# Tuning an antibody against a gene transfer agent protein

The surface this antibody covers is mostly helical. It runs from the target's first helix and a neighbouring acidic stretch, across a pair of arginines, to a small hydrophobic patch. The target is a gene transfer agent family protein from Alphaproteobacteria, and the binder is an antibody Fv. Nothing here is measured in a lab: all structures and effects on binding are computed.

Target sequence: MLLGDIIAHLDDEAVAAEALVQLDDLVLLGRVRDASSQAGVAPGAFAARAVRLFSDGAADEDWITMLGIMGQSAEPGLACLRRMVEFALRPPERSQTCEHGH

Starting design: VH: QITLKESGPTLVKPTQTLTLTCTFSGFSLNSFRAGISWIRQPPGKALEWLALIKYGDYTSNNPSLKSRLTVTKDTSKNQVVLTMTNMDPVDTATYYCARRYRGGSLGYWGQGTLVTVSS VL: DIQMTQSPSSLSTSVGDRVTITCRASQGILNDLAWYQQKPGKAPKLLIYEASRLRSGVASRFSGSGSGTDFTFTISSLQPEDVATYFCQQGLSYPYTFGQGTKLEIK

Folding the sequences together gives this model.
Amino acid sequence: MLLGDIIAHLDDEAVAAEALVQLDDLVLLGRVRDASSQAGVAPGAFAARAVRLFSDGAADEDWITMLGIMGQSAEPGLACLRRMVEFALRPPERSQTCEHGH
Amino acid sequence: QITLKESGPTLVKPTQTLTLTCTFSGFSLNSFRAGISWIRQPPGKALEWLALIKYGDYTSNNPSLKSRLTVTKDTSKNQVVLTMTNMDPVDTATYYCARRYRGGSLGYWGQGTLVTVSS
Amino acid sequence: DIQMTQSPSSLSTSVGDRVTITCRASQGILNDLAWYQQKPGKAPKLLIYEASRLRSGVASRFSGSGSGTDFTFTISSLQPEDVATYFCQQGLSYPYTFGQGTKLEIK
């Protein structure tokens, strides 16, 4: 499964909501629920947005790192979602440094 | 240069099926960031998003139109095809195809084609 | 569906005036809000994305602000060529939805 397929599949609120549950990570799900509640959005919309933000903003090294994560995982789609959601839960300025000045 | 252009019939009778083609250039739907939406605008009214197709043939349709919509692509021809069944005079509108820019924004639009549904 | 409520529906003002248009979402949309300009007989043109980001090639007199549910579009000094209809669009959740538009005229 190509990373592009994972992004296109998870860039959908209903699909992302199901995938969040399938992660079976209560700590991460709680963090997503807290963040999405504060923002006034559903957790699935928050997660799908995180996928879209990765797609729009990822540098070449972010793509390479994600491919490595996929290669080490029995469930590449869920591993990618975890990373993208964790990144979205971080302060915004770290996403800017990954582009090295555009 | 990214360009899109809508083509198809400008007049359809009620109950007929509308088929519109979006021919595009300057990008590929094999790009992770690419997505083509269909949008319509009845004369003097708000825009209504109809459907989307993106990488890997993933699609989403506006649920208000139920199963009337099908979107397909032909990657060898750089074309996306919208099919809309059971046309009615209320479906009279200018139909656009548009490519995604950032987030859910639509940055590249075709010129639009007016489709009139009339006996 | 996320309803987008835009106001005012029309606005008539003078060249050089500051123009403000608002858009409210029926639920949170983060910053996934776009502003478009549409002239009669033409396709919409994207001006602002992600609530406040100016698209390359768009004049700096256009700006946007807001997040969550309440958004504002501003023209700092109205020019004659800005006569058009302006509308917002949320891009967070399918179906994407648009405001009804604000028709801007010069008196």

Binder residues are marked HC (heavy chain) or LC (light chain), and unmarked residues belong to the target. Numbering is sequential along each chain.

At the start, the heavy chain covers G4 to D11, along with S55, D56 and W63. The light chain meets E13 and the stretch from G40 to R52. Each mutant is made from the best design so far and compared with it.

## HC R33K/Y55N/Y101N/R102K

HC R33 hydrogen-bonds to the S55 backbone, and HC Y55 lies against G4, D5 and A8. HC R102 rests on D56, which HC Y101 only grazes. The mutant is a poorer predicted binder.

HC N55 hydrogen-bonds to D5 but loses the ring's packing, both lysines make only glancing contact, and HC N101 has no steady partner. New contacts elsewhere with D11 and D12 apparently fail to compensate.

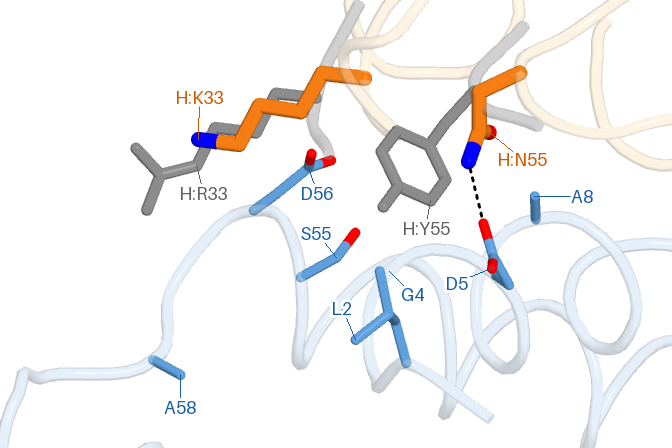
HC Y55N and R33K near G4, D5, A8 and S55, with old side chains gray, new ones orange and target residues blue. These views use one predicted model apiece and draw its polar contacts as dashes; the text follows the consensus of the predictions, so the two can differ.

## HC R33H/G103K and LC N31W/G91E

All four original residues make hydrogen bonds: HC R33 to S55, LC N31 to R49, and the backbones of HC G103 and LC G91 to D56 and R52, respectively. Predicted affinity is much lower.

The model finds no reliable placement for the antibody. Long side chains replacing glycines may crowd the interface, but no single substitution can be blamed.

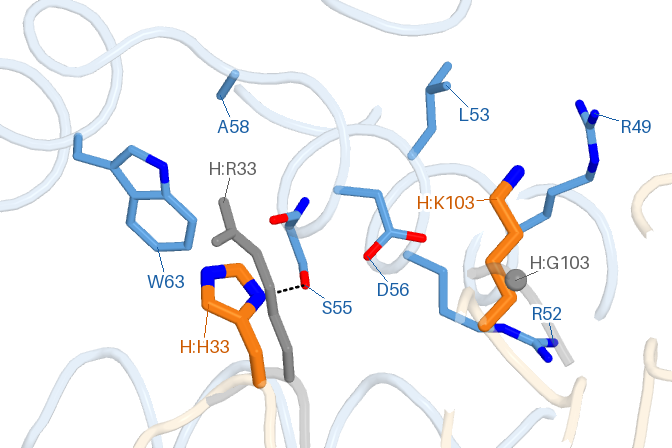
HC R33H and G103K with R52, S55, D56 and W63.

## HC F32I

HC F32, in CDR-H1, sits against G4 and W63. With isoleucine there, the antibody is predicted to bind more tightly.

HC I32 keeps both contacts and adds I7, suggesting that a compact, branched side chain fits this hydrophobic spot better than a flat ring. The substitution is carried forward.

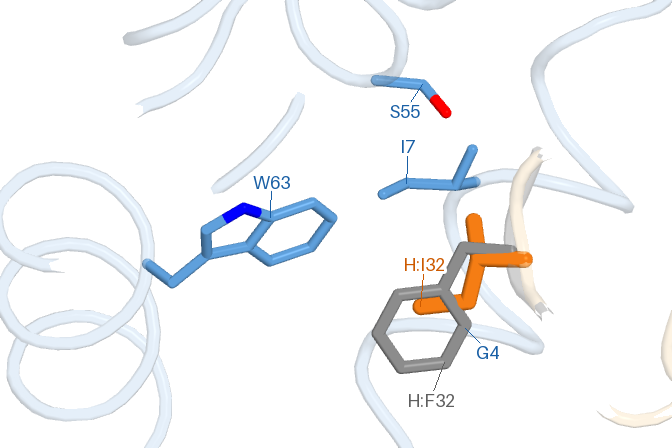
HC F32I among G4, I7, S55 and W63.

## HC Y55L and LC N31Q/D32N/G91N

HC Y55 covers G4, D5 and A8. LC N31 hydrogen-bonds to R49, the LC G91 backbone to R52, and LC D32 forms salt bridges with both arginines. This combination is predicted to bind far more weakly.

HC L55 retains only G4, while LC Q31 and LC N91 merely brush their arginines. LC N32 still meets R49 but, being neutral, cannot form salt bridges. That loss probably contributes, even though LC E50 now pairs with R49.

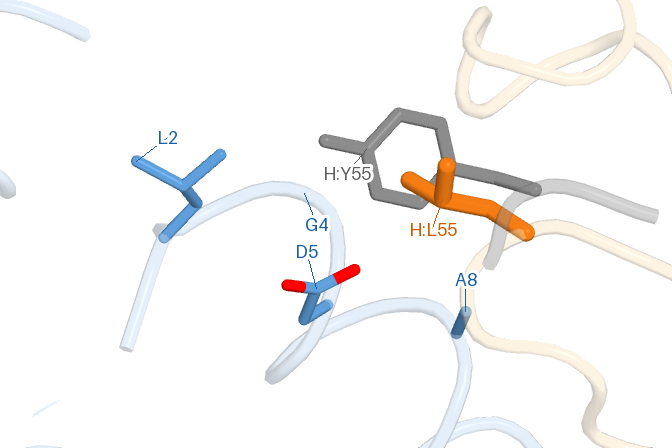
HC Y55L beside G4, D5 and A8.

## HC Y58Q/R100W and LC G91Q/S93H

HC Y58 lies on A8 and H9, and HC R100 pairs with D56. LC G91 and LC S93 hydrogen-bond to R52 and E13, respectively. The result is a much poorer predicted binder.

No dependable pose emerges, perhaps because several separate attachment points change at once.

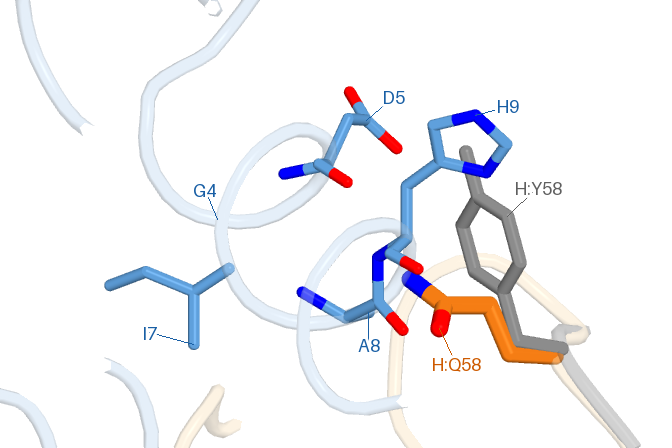
HC Y58Q near A8 and H9, laid onto the earlier design's pose.

## HC K54Y/Y58F and LC G28M/L30W

HC K54 forms a salt bridge with D11 and hydrogen-bonds to the A8 and D11 backbones, while HC Y58 covers A8 and H9. LC G28 bonds backbone to backbone with G40, and LC L30 touches V41 and R49. Predicted affinity is far lower.

The modelled complex is too uncertain to read. Removing the lysine's charge and hydrogen bonds is one plausible cause.

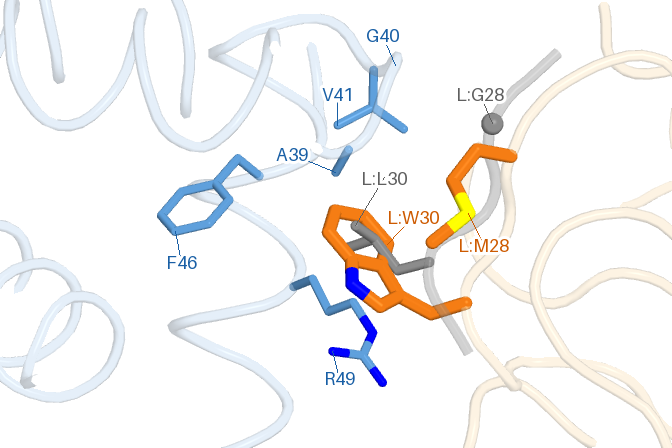
LC L30W and G28M with A39, G40, V41, F46 and R49.

## HC K54Y/Y55L/R100H and LC L92M

HC K54 and HC R100 pair with D11 and D56, respectively, and HC Y55 lies along the first helix. LC L92 nestles against V41, A45 and R49, its backbone bonded to R52. The mutant is predicted to bind much more weakly.

It has no convincing pose. Giving up two positive charges that face aspartates may be part of the reason.

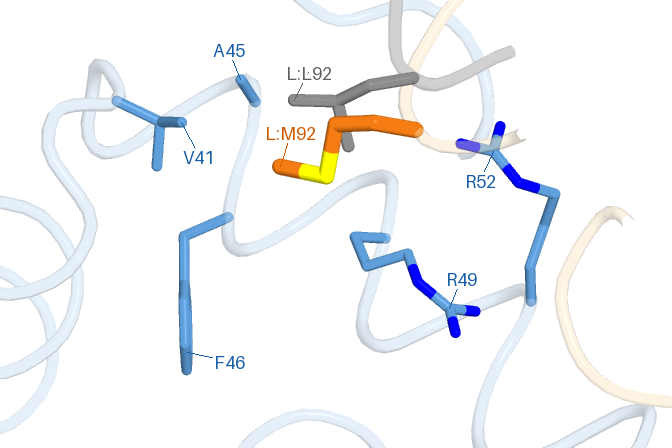
LC L92M near V41, A45, R49 and R52.

## HC I32L

HC I32 contacts G4, I7 and W63. Its isomer leucine gives a poorer predicted binder.

Like the original phenylalanine, HC L32 reaches G4 and W63 but misses I7. Shape seems to matter here, with branching close to the backbone giving the better fit.

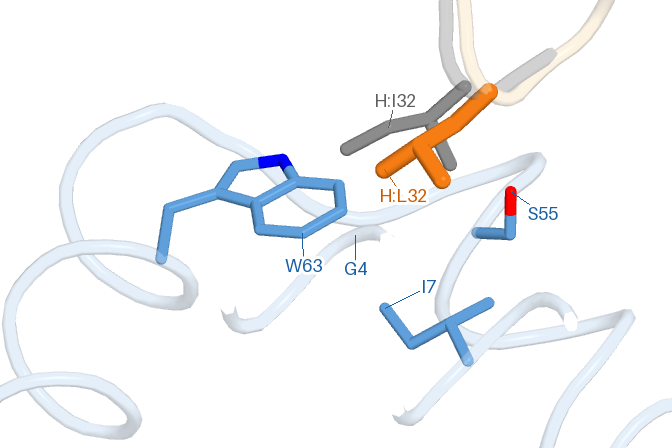
HC I32L among G4, I7, S55 and W63.

## HC Y55R/Y58I/R102Y and LC G91S

The two HC tyrosines together cover G4, D5, A8 and H9. HC R102 leans on D56, and the LC G91 backbone bonds to R52. Predicted affinity is lower.

The new HC residues preserve most of the packing, and HC R55 adds a salt bridge to D5. However, LC S91 scarcely reaches R52 and LC L92 loses its packing against R49, so the cost may lie on the light-chain side.

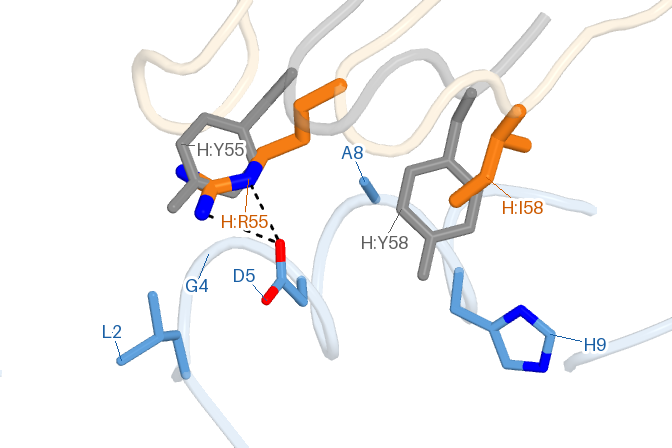
HC Y55R and Y58I beside G4, D5, A8 and H9.

## LC N31D

LC N31, in CDR-L1, hydrogen-bonds to R49. With aspartate, predicted affinity is essentially unchanged.

LC D31 forms a salt bridge with R49, while HC K54 loses its bond to the D11 backbone. The two effects may cancel, or the extra charge may add little beside LC D32. The asparagine stays.

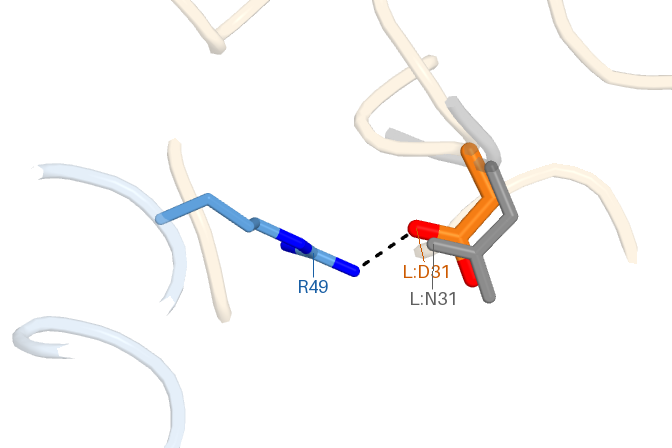
LC N31D next to R49.

## LC L92Q

LC L92, in CDR-L3, lays its side chain against V41, A45 and R49. The glutamine mutant is predicted to bind far more weakly.

Its backbone bond to R52 survives, but the packing disappears. Elsewhere, HC K54 and HC G103 lose hydrogen bonds while LC Y94 gains one to D11. A polar amide seems ill suited to a surface made of valine, alanine and an arginine's carbon chain.

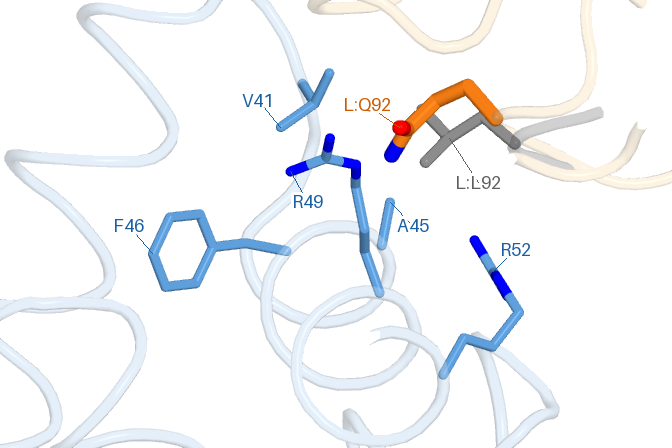
LC L92Q with V41, A45, R49 and R52.

## HC G56K

HC G56, in CDR-H2, has no lasting contact with the target. Lysine here makes a poorer predicted binder.

HC K56 lies against D5 and forms a salt bridge with it, so the contacts do not explain the result. The loop may depend on glycine's backbone freedom.

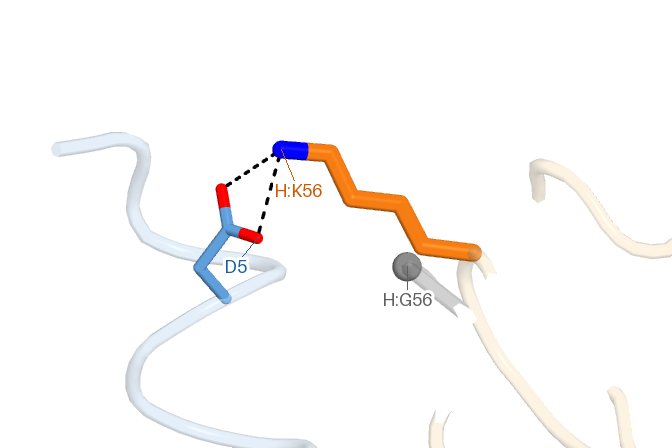
HC G56K beside D5.

## LC Q27F

LC Q27 just skims G40 at the edge of the interface. Predicted affinity is lower with phenylalanine.

The ring settles against V41, an added contact that leaves the decline unexplained.

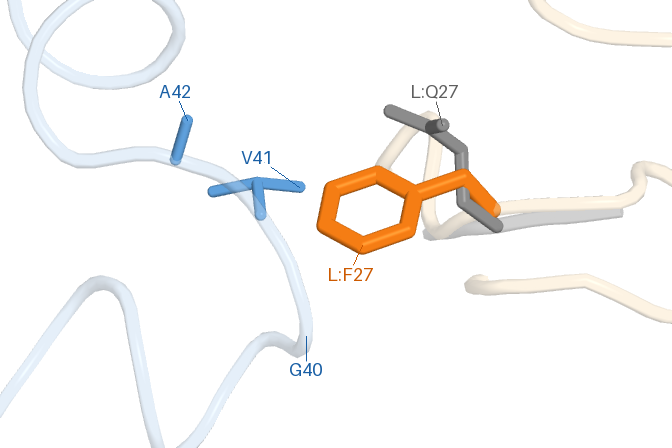
LC Q27F near G40, V41 and A42.

## LC D32Y

LC D32 rests against R49 and forms salt bridges with R49 and R52. The tyrosine mutant is a far poorer predicted binder.

The model can no longer place the antibody with confidence. Tyrosine removes the negative charge and adds bulk. Together with the earlier mutant containing LC D32N, this suggests that the arginines need an acidic partner here.

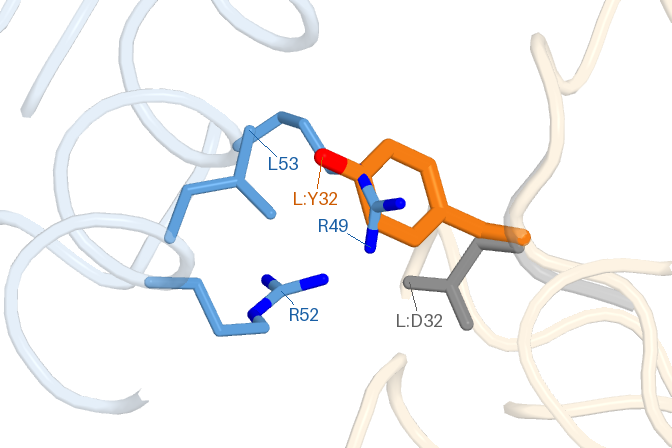
LC D32Y with R49, R52 and L53, laid onto the earlier design's pose.

## LC L30F

LC L30, in CDR-L1, touches V41 and R49. This mutant is predicted to bind more tightly.

LC F30 keeps those contacts and extends to A39 and F46, probably filling the hydrophobic patch more completely. Tryptophan appeared here in a much poorer predicted binder, but its companion substitutions prevent any conclusion about a size limit. LC L30F joins HC F32I in the best design so far.

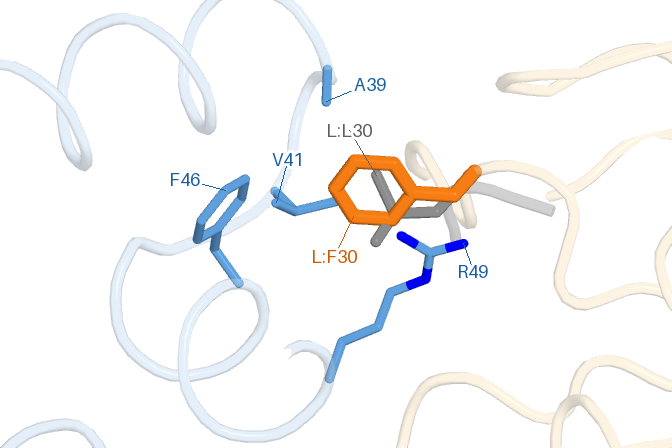
LC L30F among A39, V41, F46 and R49.

## HC R33N/K54Y/G104S and LC G28Q

HC R33 bonds to S55, HC K54 holds A8 and D11, HC G104 grazes R52, and LC G28 bonds to G40. Predicted affinity is much lower.

There is no trustworthy pose to inspect. Every mutant containing HC K54Y ends this way, which implicates the lysine without isolating its role.

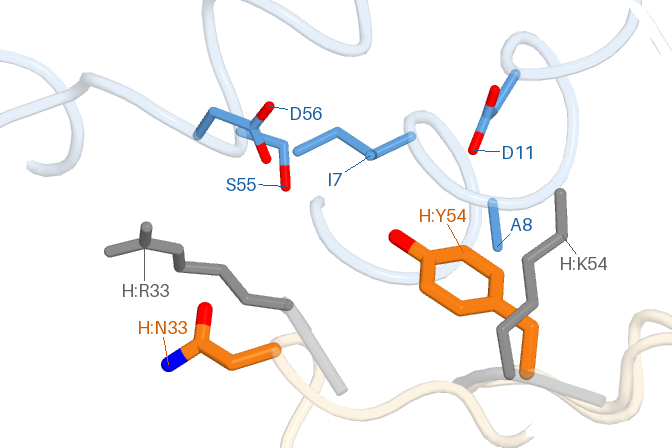
HC K54Y and R33N near A8, D11 and S55, laid onto the earlier design's pose.

## HC G35R/S60V/S105A/G107A

These four positions are spread across the heavy-chain CDRs, and none has a steady contact with the target. The mutant is a better predicted binder.

Only HC R35 engages the target, through a salt bridge to D11. LC Y94 also gains packing and a hydrogen bond there. Elsewhere, HC G103 loses its bond to D56, and one like-charge pairing (LC E50 with D56) gives way to another (HC R100 with R52). A fuller grip on D11 may explain the gain, though the credit belongs to the four substitutions together. All are kept.

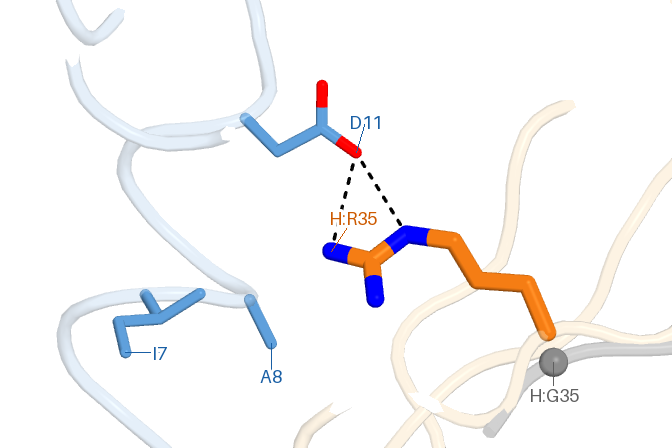
HC G35R with I7, A8 and D11.

## The resulting design

The best design overall carries HC F32I/G35R/S60V/S105A/G107A and LC L30F. It is predicted to bind far more tightly than the start, with a confidently modelled interface.

Final sequence: VH: QITLKESGPTLVKPTQTLTLTCTFSGFSLNSIRARISWIRQPPGKALEWLALIKYGDYTVNNPSLKSRLTVTKDTSKNQVVLTMTNMDPVDTATYYCARRYRGGALAYWGQGTLVTVSS VL: DIQMTQSPSSLSTSVGDRVTITCRASQGIFNDLAWYQQKPGKAPKLLIYEASRLRSGVASRFSGSGSGTDFTFTISSLQPEDVATYFCQQGLSYPYTFGQGTKLEIK

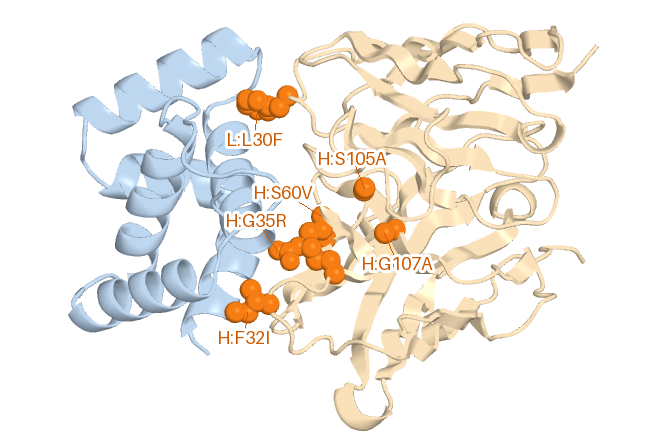
The whole final complex, with the target pale blue, the binder pale orange and side chains that differ from the start as orange spheres.

## What this target wants from a binder

The predictions favor well-fitted hydrophobic side chains at three positions, each supported by single substitutions. Isoleucine at HC 32 meets G4, I7 and W63, phenylalanine at LC 30 covers A39, V41, F46 and R49, and leucine at LC 92 lies against R49.

They also favor complementary charges: aspartate at LC 32 facing R49, lysine at HC 54 and arginine at HC 35 around D11, and arginine at HC 100 facing D56. The evidence for these heavy-chain charges is less direct, since they change only in combinations. The same caution applies to keeping the tyrosines at HC 55 and HC 58 and the glycine at LC 91.

The predictions argue against a polar residue at LC 92, a bulky neutral one at LC 32, and replacing several established contacts at once. An extra contact is not enough by itself either: HC G56K and LC Q27F both add one, and both lower predicted affinity.